Designing a minibinder for a plant replication factor C domain

A phenylalanine sits amid the charged side chains of a helical face on our target, a replication factor C C-terminal domain-containing protein from flowering plants (Mesangiospermae). Against it lies a 63-residue binder with two helices.

Target sequence: MSNRVLYICKEEGIHLDAEGLSTLSTISQGDLRRAITYLQSAARLFGSSISSKDLISVSGIVPAEVVEALLKACKSGNFDLANKEVNNFIAEGYPVSQMLTQLFEAIVEEKDISDEQKARISKKLGEADKCLVDGADEYLQLLAVVSNTIQALCNMPEGFA

Starting binder: SSESKKFAMKLIKITIKDFKALKKKVKKLEEDGENKEEIEKIYQKAKRFFIKLLAFLADILDQ

Predicted complex (target, then binder):
């Protein structure tokens, strides 16, 4: 993959540093067609000097560590910590719809979250995703999901968050 | 009713088990290098279905 990506960068006049090449490899998951699509999209939006951040912006993929940090904050029951993680996520420009789908996968795999808790969190994830399709505010929807997740994990009555 | 809630909990468990099995199978198919883009598209559609099913079952728990 790397040699073919570098060839295409040379042919297209695209400057991609080693960090950018590593990021591109990660987000494309070894798929050269996908990598070329991300490169071309980033070049159209950000110009011929393409950073790692530019590639993340066009891919819409949320890094696993970002998802893990948000979930860990929710499991702590600390609303202030979770809110800080939400603010950081929004500031980085990641799509909330992508976080919701990746958060669902992470929650399903959690061994210390009961099946009932998983279902209640999944319900809120689905509601938030529908609201986003209908044009709702991304920040407010992610915050609502986080609040619901904390409530479900701490067995708090609905409506207190 | 209590019987409806018990049935819903059983279906939630099965649904989560089935989703985990699907995720594992999808990961294996993607590692084998088959049509990754189409497999991922189908997987995303299936994930939305599982979320809707879990939401329906969670509503039964709140009745």

All structures and outcomes here come from computation, not experiment.

That phenylalanine is target F104, touched by the binder's F19, K47, I51 and L54. Nearby, binder lysines pair with target E105 and E109, and binder aspartates with target R120 and K123. Each design edits the binder and is compared with the baseline, the best design so far.

Problem: Say we engineer I12H+A55W+D59Y into the binder. Is a gain, a loss or no real change in binding predicted?

Solution: A large predicted loss. On the first helix, I12 rests against target D115 and A119; on the second, A55 touches target K123 and D59 forms a salt bridge with it. The variant has no reliable placement, perhaps because three rings crowd the interface while a charge pair disappears.

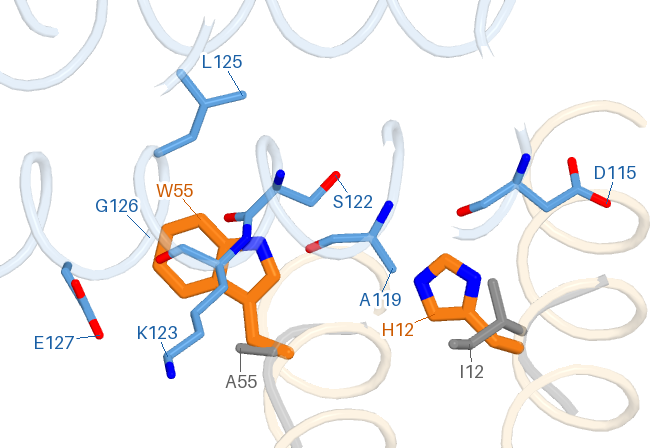
A55W and I12H are overlaid on the baseline pose near target D115, A119 and K123, with old side chains gray, new ones orange and target residues blue. Throughout, dashed lines are the polar contacts of just the one model drawn; the discussion ignores those that don't recur across predictions.

Problem: Is K23H+D59E predicted to be the better binder?

Solution: No, predicted worse. K23, on the first helix, pairs with target E105 and E109, whereas the mostly neutral histidine offers a hydrogen bond and packing to E109 alone. E59 still touches target K123 but loses the salt bridge, so keeping a charge does not guarantee keeping its partner.

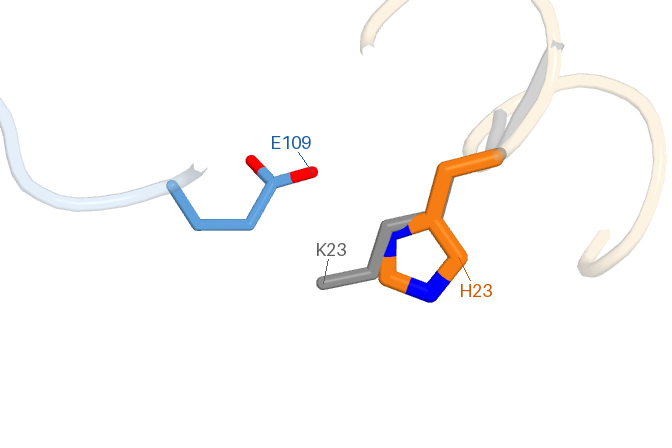
K23H is shown beside target E109.

Problem: Is L54F+A58Y likely to strengthen binding?

Solution: No, it is predicted to weaken it greatly. These second-helix residues lie against the target, L54 on F104, A119 and S122, and A58 on A119 and K123. No dependable pose emerges, suggesting too little room for both rings.

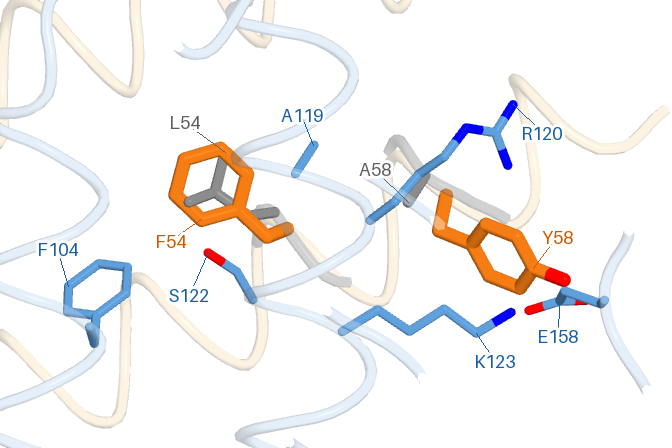
A58Y and L54F are overlaid near target F104, A119, S122 and K123.

Problem: Suppose we make K36I+K47A+L54F. Gain, loss or no real change?

Solution: A predicted loss, with an uncertain pose. K36 has no stable target contact here, but K47, further along the second helix, touches target T101 and F104 and pairs with E105. Alanine cannot do that, although the ring at 54 may also contribute.

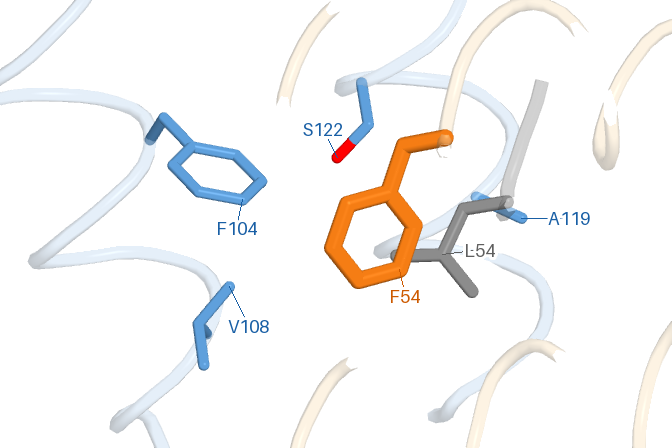
L54F is shown with target F104, V108, A119 and S122.

Problem: Is K36S+I51L expected to bind better?

Solution: No, expected worse. Position 36 stays off the target, while L51 extends the reach of I51 from target F104 to S122, L125 and G126. However, binder K23 loses its salt bridge to target E105, and binder L54 leaves target A119. More contacts at one position need not improve the whole.

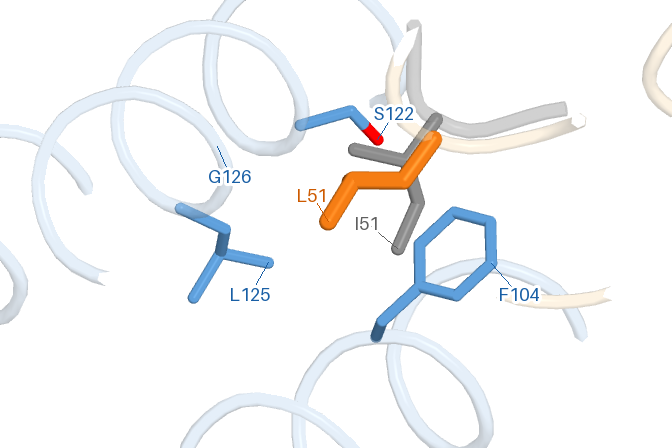
I51L is shown with target F104, S122, L125 and G126.

Problem: Is Q44S+D59T likely to strengthen binding?

Solution: No, a large weakening is predicted, with no trustworthy pose. Q44, on the second helix, only grazes target T101. Neutral threonine cannot replace the salt bridge from D59 to target K123, a plausible cause that this pair does not isolate.

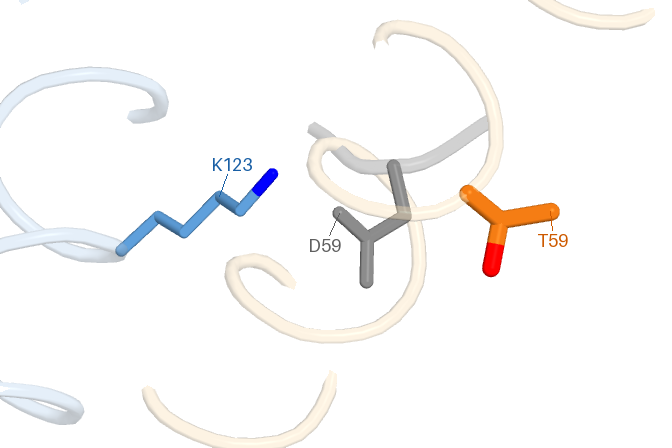
D59T is overlaid beside target K123.

Problem: Say we introduce I12V+I16F. Gain, loss or no real change?

Solution: A predicted loss. These isoleucines sit a turn apart, both on target D115, with I12 also on A119 and I16 on K118. Shrinking one and enlarging the other may spoil the fit, but the new pose is too uncertain to tell.

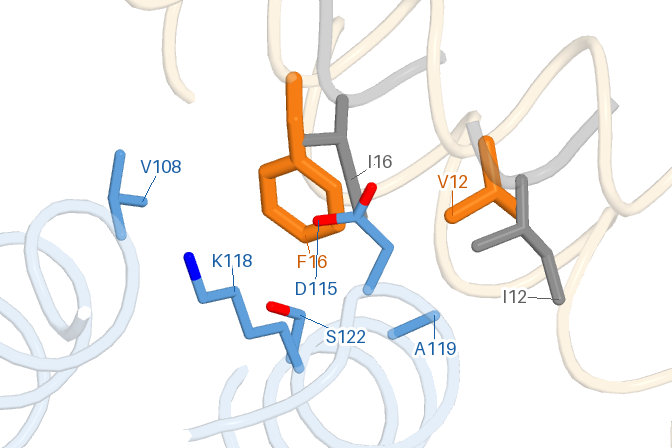
I16F and I12V are shown near target D115, K118 and A119.

Problem: Is M9L+K20H predicted to be the better binder?

Solution: No, predicted worse. On the first helix, M9 touches target E116, and K20 touches target V108 close to the like-charged K118. Histidine might ease that repulsion, yet the variant has no reliable pose, and the contacts do not explain why.

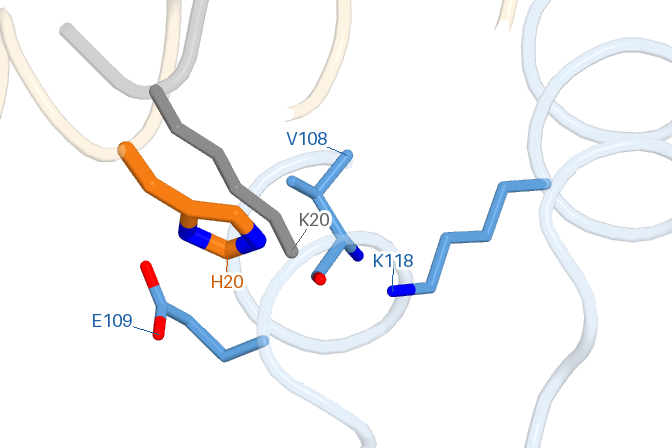
K20H is shown with target V108, E109 and K118.

Problem: Is K28Q+E37Y likely to strengthen binding?

Solution: Yes, a gain is predicted, and this becomes the baseline. Neither position, one on each helix, holds a steady target contact before or after. Binder L61 gains packing on target R120, while binder K23 lets go of target E105. These changes do not clearly explain the gain.

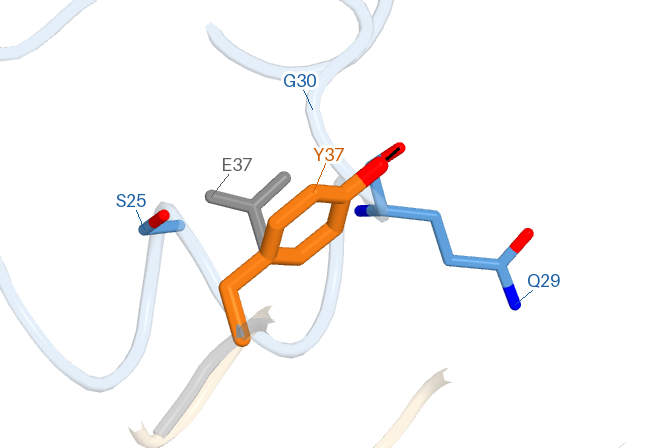
E37Y is shown with target S25, Q29 and G30.

Problem: Suppose we add I12V+I51V. Gain, loss or no real change?

Solution: A predicted loss. The valines keep their target partners, D115 and A119 for V12 and F104 for V51, but the binder shifts. Its Y43 and L61 lose packing on target E105 and R120, while its K36 and Y37 reach the target's N-terminal region. The shorter side chains may fill the interface less well.

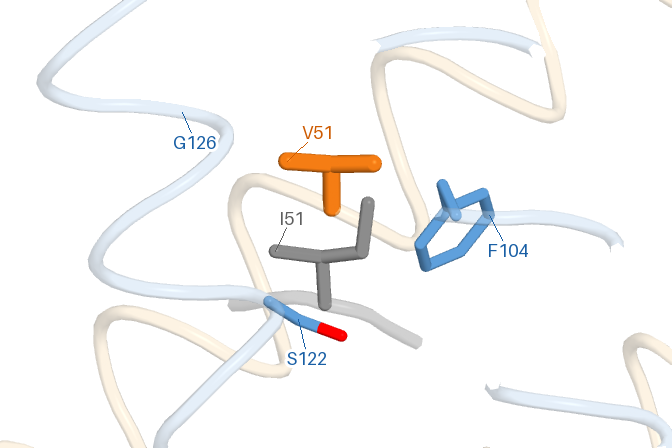
I51V is shown with target F104, S122 and G126.

Problem: Is Y37K+I51F+A55I expected to bind better?

Solution: No, expected far worse, and without a dependable pose. The design removes the new tyrosine and enlarges the residues facing target F104 and K123. Crowding is plausible, since the other enlargement at 55, tryptophan, also appears in a much poorer design.

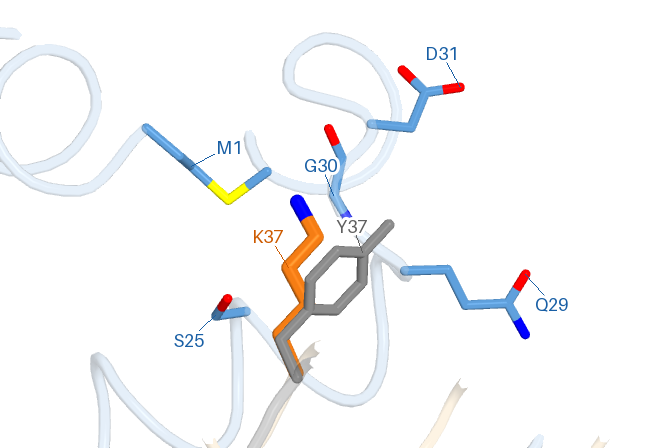
Y37K is overlaid near target S25, Q29, G30 and D31.

Problem: Is I16Y+F19Y+I51T likely to strengthen binding?

Solution: No, it is predicted to weaken it sharply. I16 meets target D115 and K118, F19 covers target F104 and V108, and I51 also touches F104. Each replacement brings a hydroxyl, which is costly to bury without a partner. That may be why no clear pose emerges.

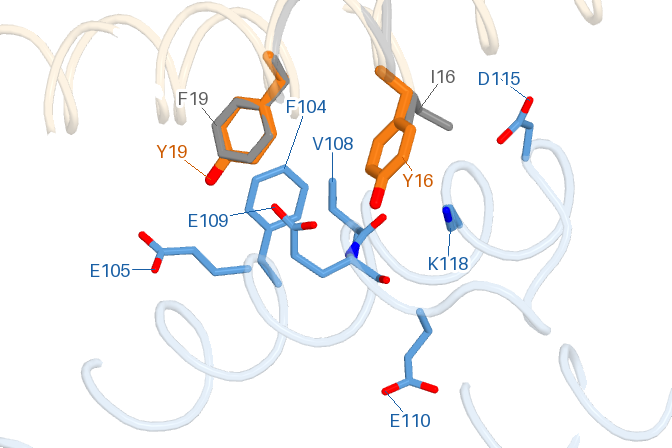
I16Y and F19Y are overlaid near target F104, V108, D115 and K118.

Problem: Say we engineer in K13L+F19A. Gain, loss or no real change?

Solution: A predicted loss. K13 only brushes target D115, whereas L13 lies against D115 and A119. A19 still touches target F104 and V108, but with much less hydrophobic surface. The pose shifts, pulling binder M9 off target E116 and binder I12 and I16 off D115, possibly because the ring is missing.

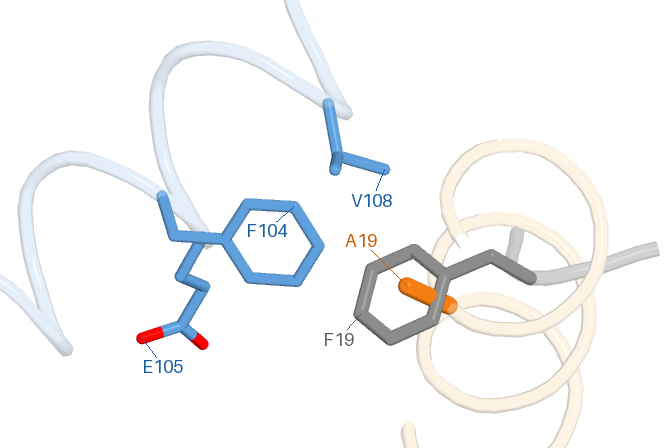
F19A is shown with target F104, E105 and V108.

Problem: Is M9F+D59S predicted to be the better binder?

Solution: No, predicted far worse, with an unresolved pose. Phenylalanine offers no charge to target E116, the partner of M9, and serine cannot form a salt bridge with target K123. Every design replacing D59 so far fares worse, though each includes other edits.

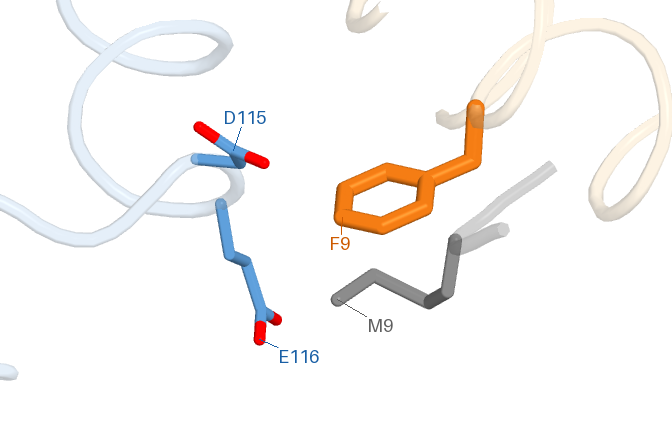
M9F is shown with target D115 and E116.

Problem: Is M9R+K52Y likely to strengthen binding?

Solution: Yes, a gain is predicted, and both edits join the baseline. R9 turns simple packing on target E116 into a salt bridge. On the second helix, K52 has no lasting contact, whereas Y52 lies against target G126 and K130 and hydrogen bonds to D129. Binder K23 also regains target E105, although binder K47 and L61 lose some packing. Both new residues suit their neighbors, so either may be responsible.

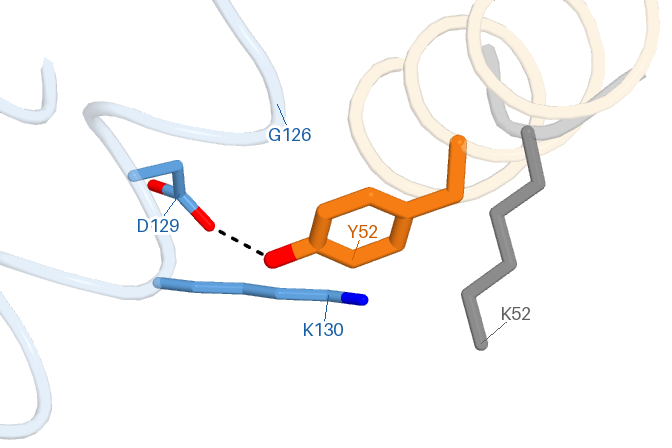
K52Y is shown with target G126, D129 and K130.

Problem: Suppose we add E40M+A55G+Q63N. Gain, loss or no real change?

Solution: A predicted gain, and all three are carried forward. E40 has no steady partner, but hydrophobic M40 reaches from the second helix to target F46 and I61. Nearby, binder K36 gains a hydrogen bond to the backbone of target L45. G55 only grazes the target, binder A58 and D62 lose their contacts with target K123, and terminal position 63 stays uninvolved. The methionine's new patch is an attractive explanation, but it is not tested alone.

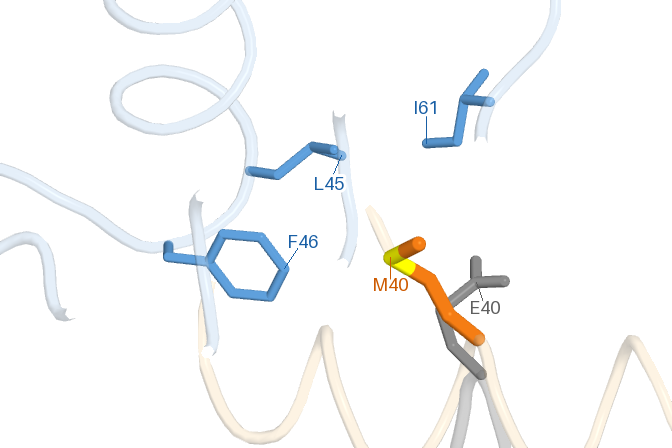
E40M is shown with target L45, F46 and I61.

Problem: Is I16L+K36F expected to bind better?

Solution: No, expected worse. L16 keeps target D115 and K118 and adds V108. F36, however, gives up the lysine's hydrogen bond to target L45 and its packing on L45 and F46, touching S25 instead. The pose shifts, with binder M40 leaving target F46 and binder Y37 leaving target K53 and S57. Disrupting this patch probably outweighs the added contacts.

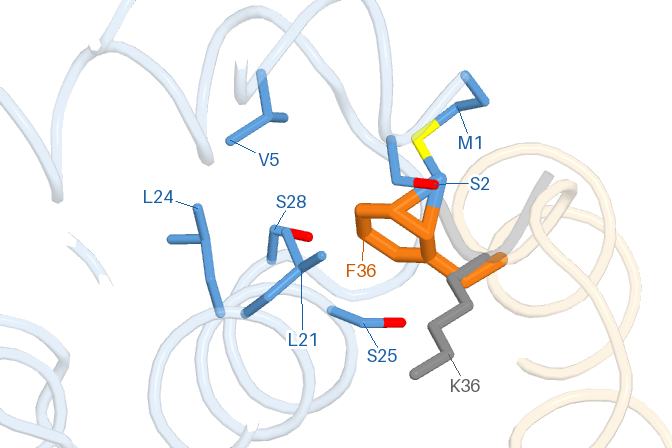
K36F is shown with target L21, L24, S25 and S28.

The best design overall is M9R+K28Q+E37Y+E40M+K52Y+A55G+Q63N. It is predicted to bind far better than the start, with a confidently modelled interface.

Final binder: SSESKKFARKLIKITIKDFKALKKKVKQLEEDGENKYEIMKIYQKAKRFFIYLLGFLADILDN

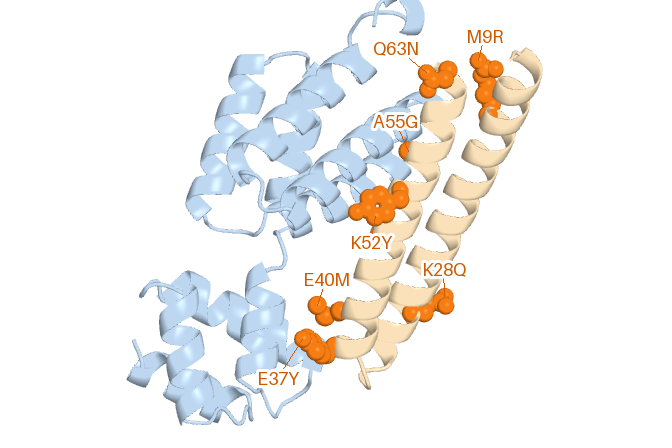
The final complex shows the target in pale blue, the binder in pale orange and the changed side chains as orange spheres.

What does this target want? The predictions favor a hydrophobic center, with binder F19, F50, I51 and L54 around target F104, and isoleucines at 12 and 16 along the target's D115 to A119 stretch. Around it they favor complementary charges: binder R9, K23 and K47 against target E116, E109 and E105, and binder D59 and D62 against target K123 and R120. They also favor extending the second helix's contacts, with Y52 reaching target D129, and K36, Y37 and M40 meeting the patch formed by target L45, F46, K53, S57 and I61.

The predictions disfavor extra bulk at binder positions 54, 55 and 58, smaller or hydroxyl-bearing residues at 19 and 51, and broken salt bridges, especially at 59. Because the edits always come in groups, these preferences are inferences about individual positions.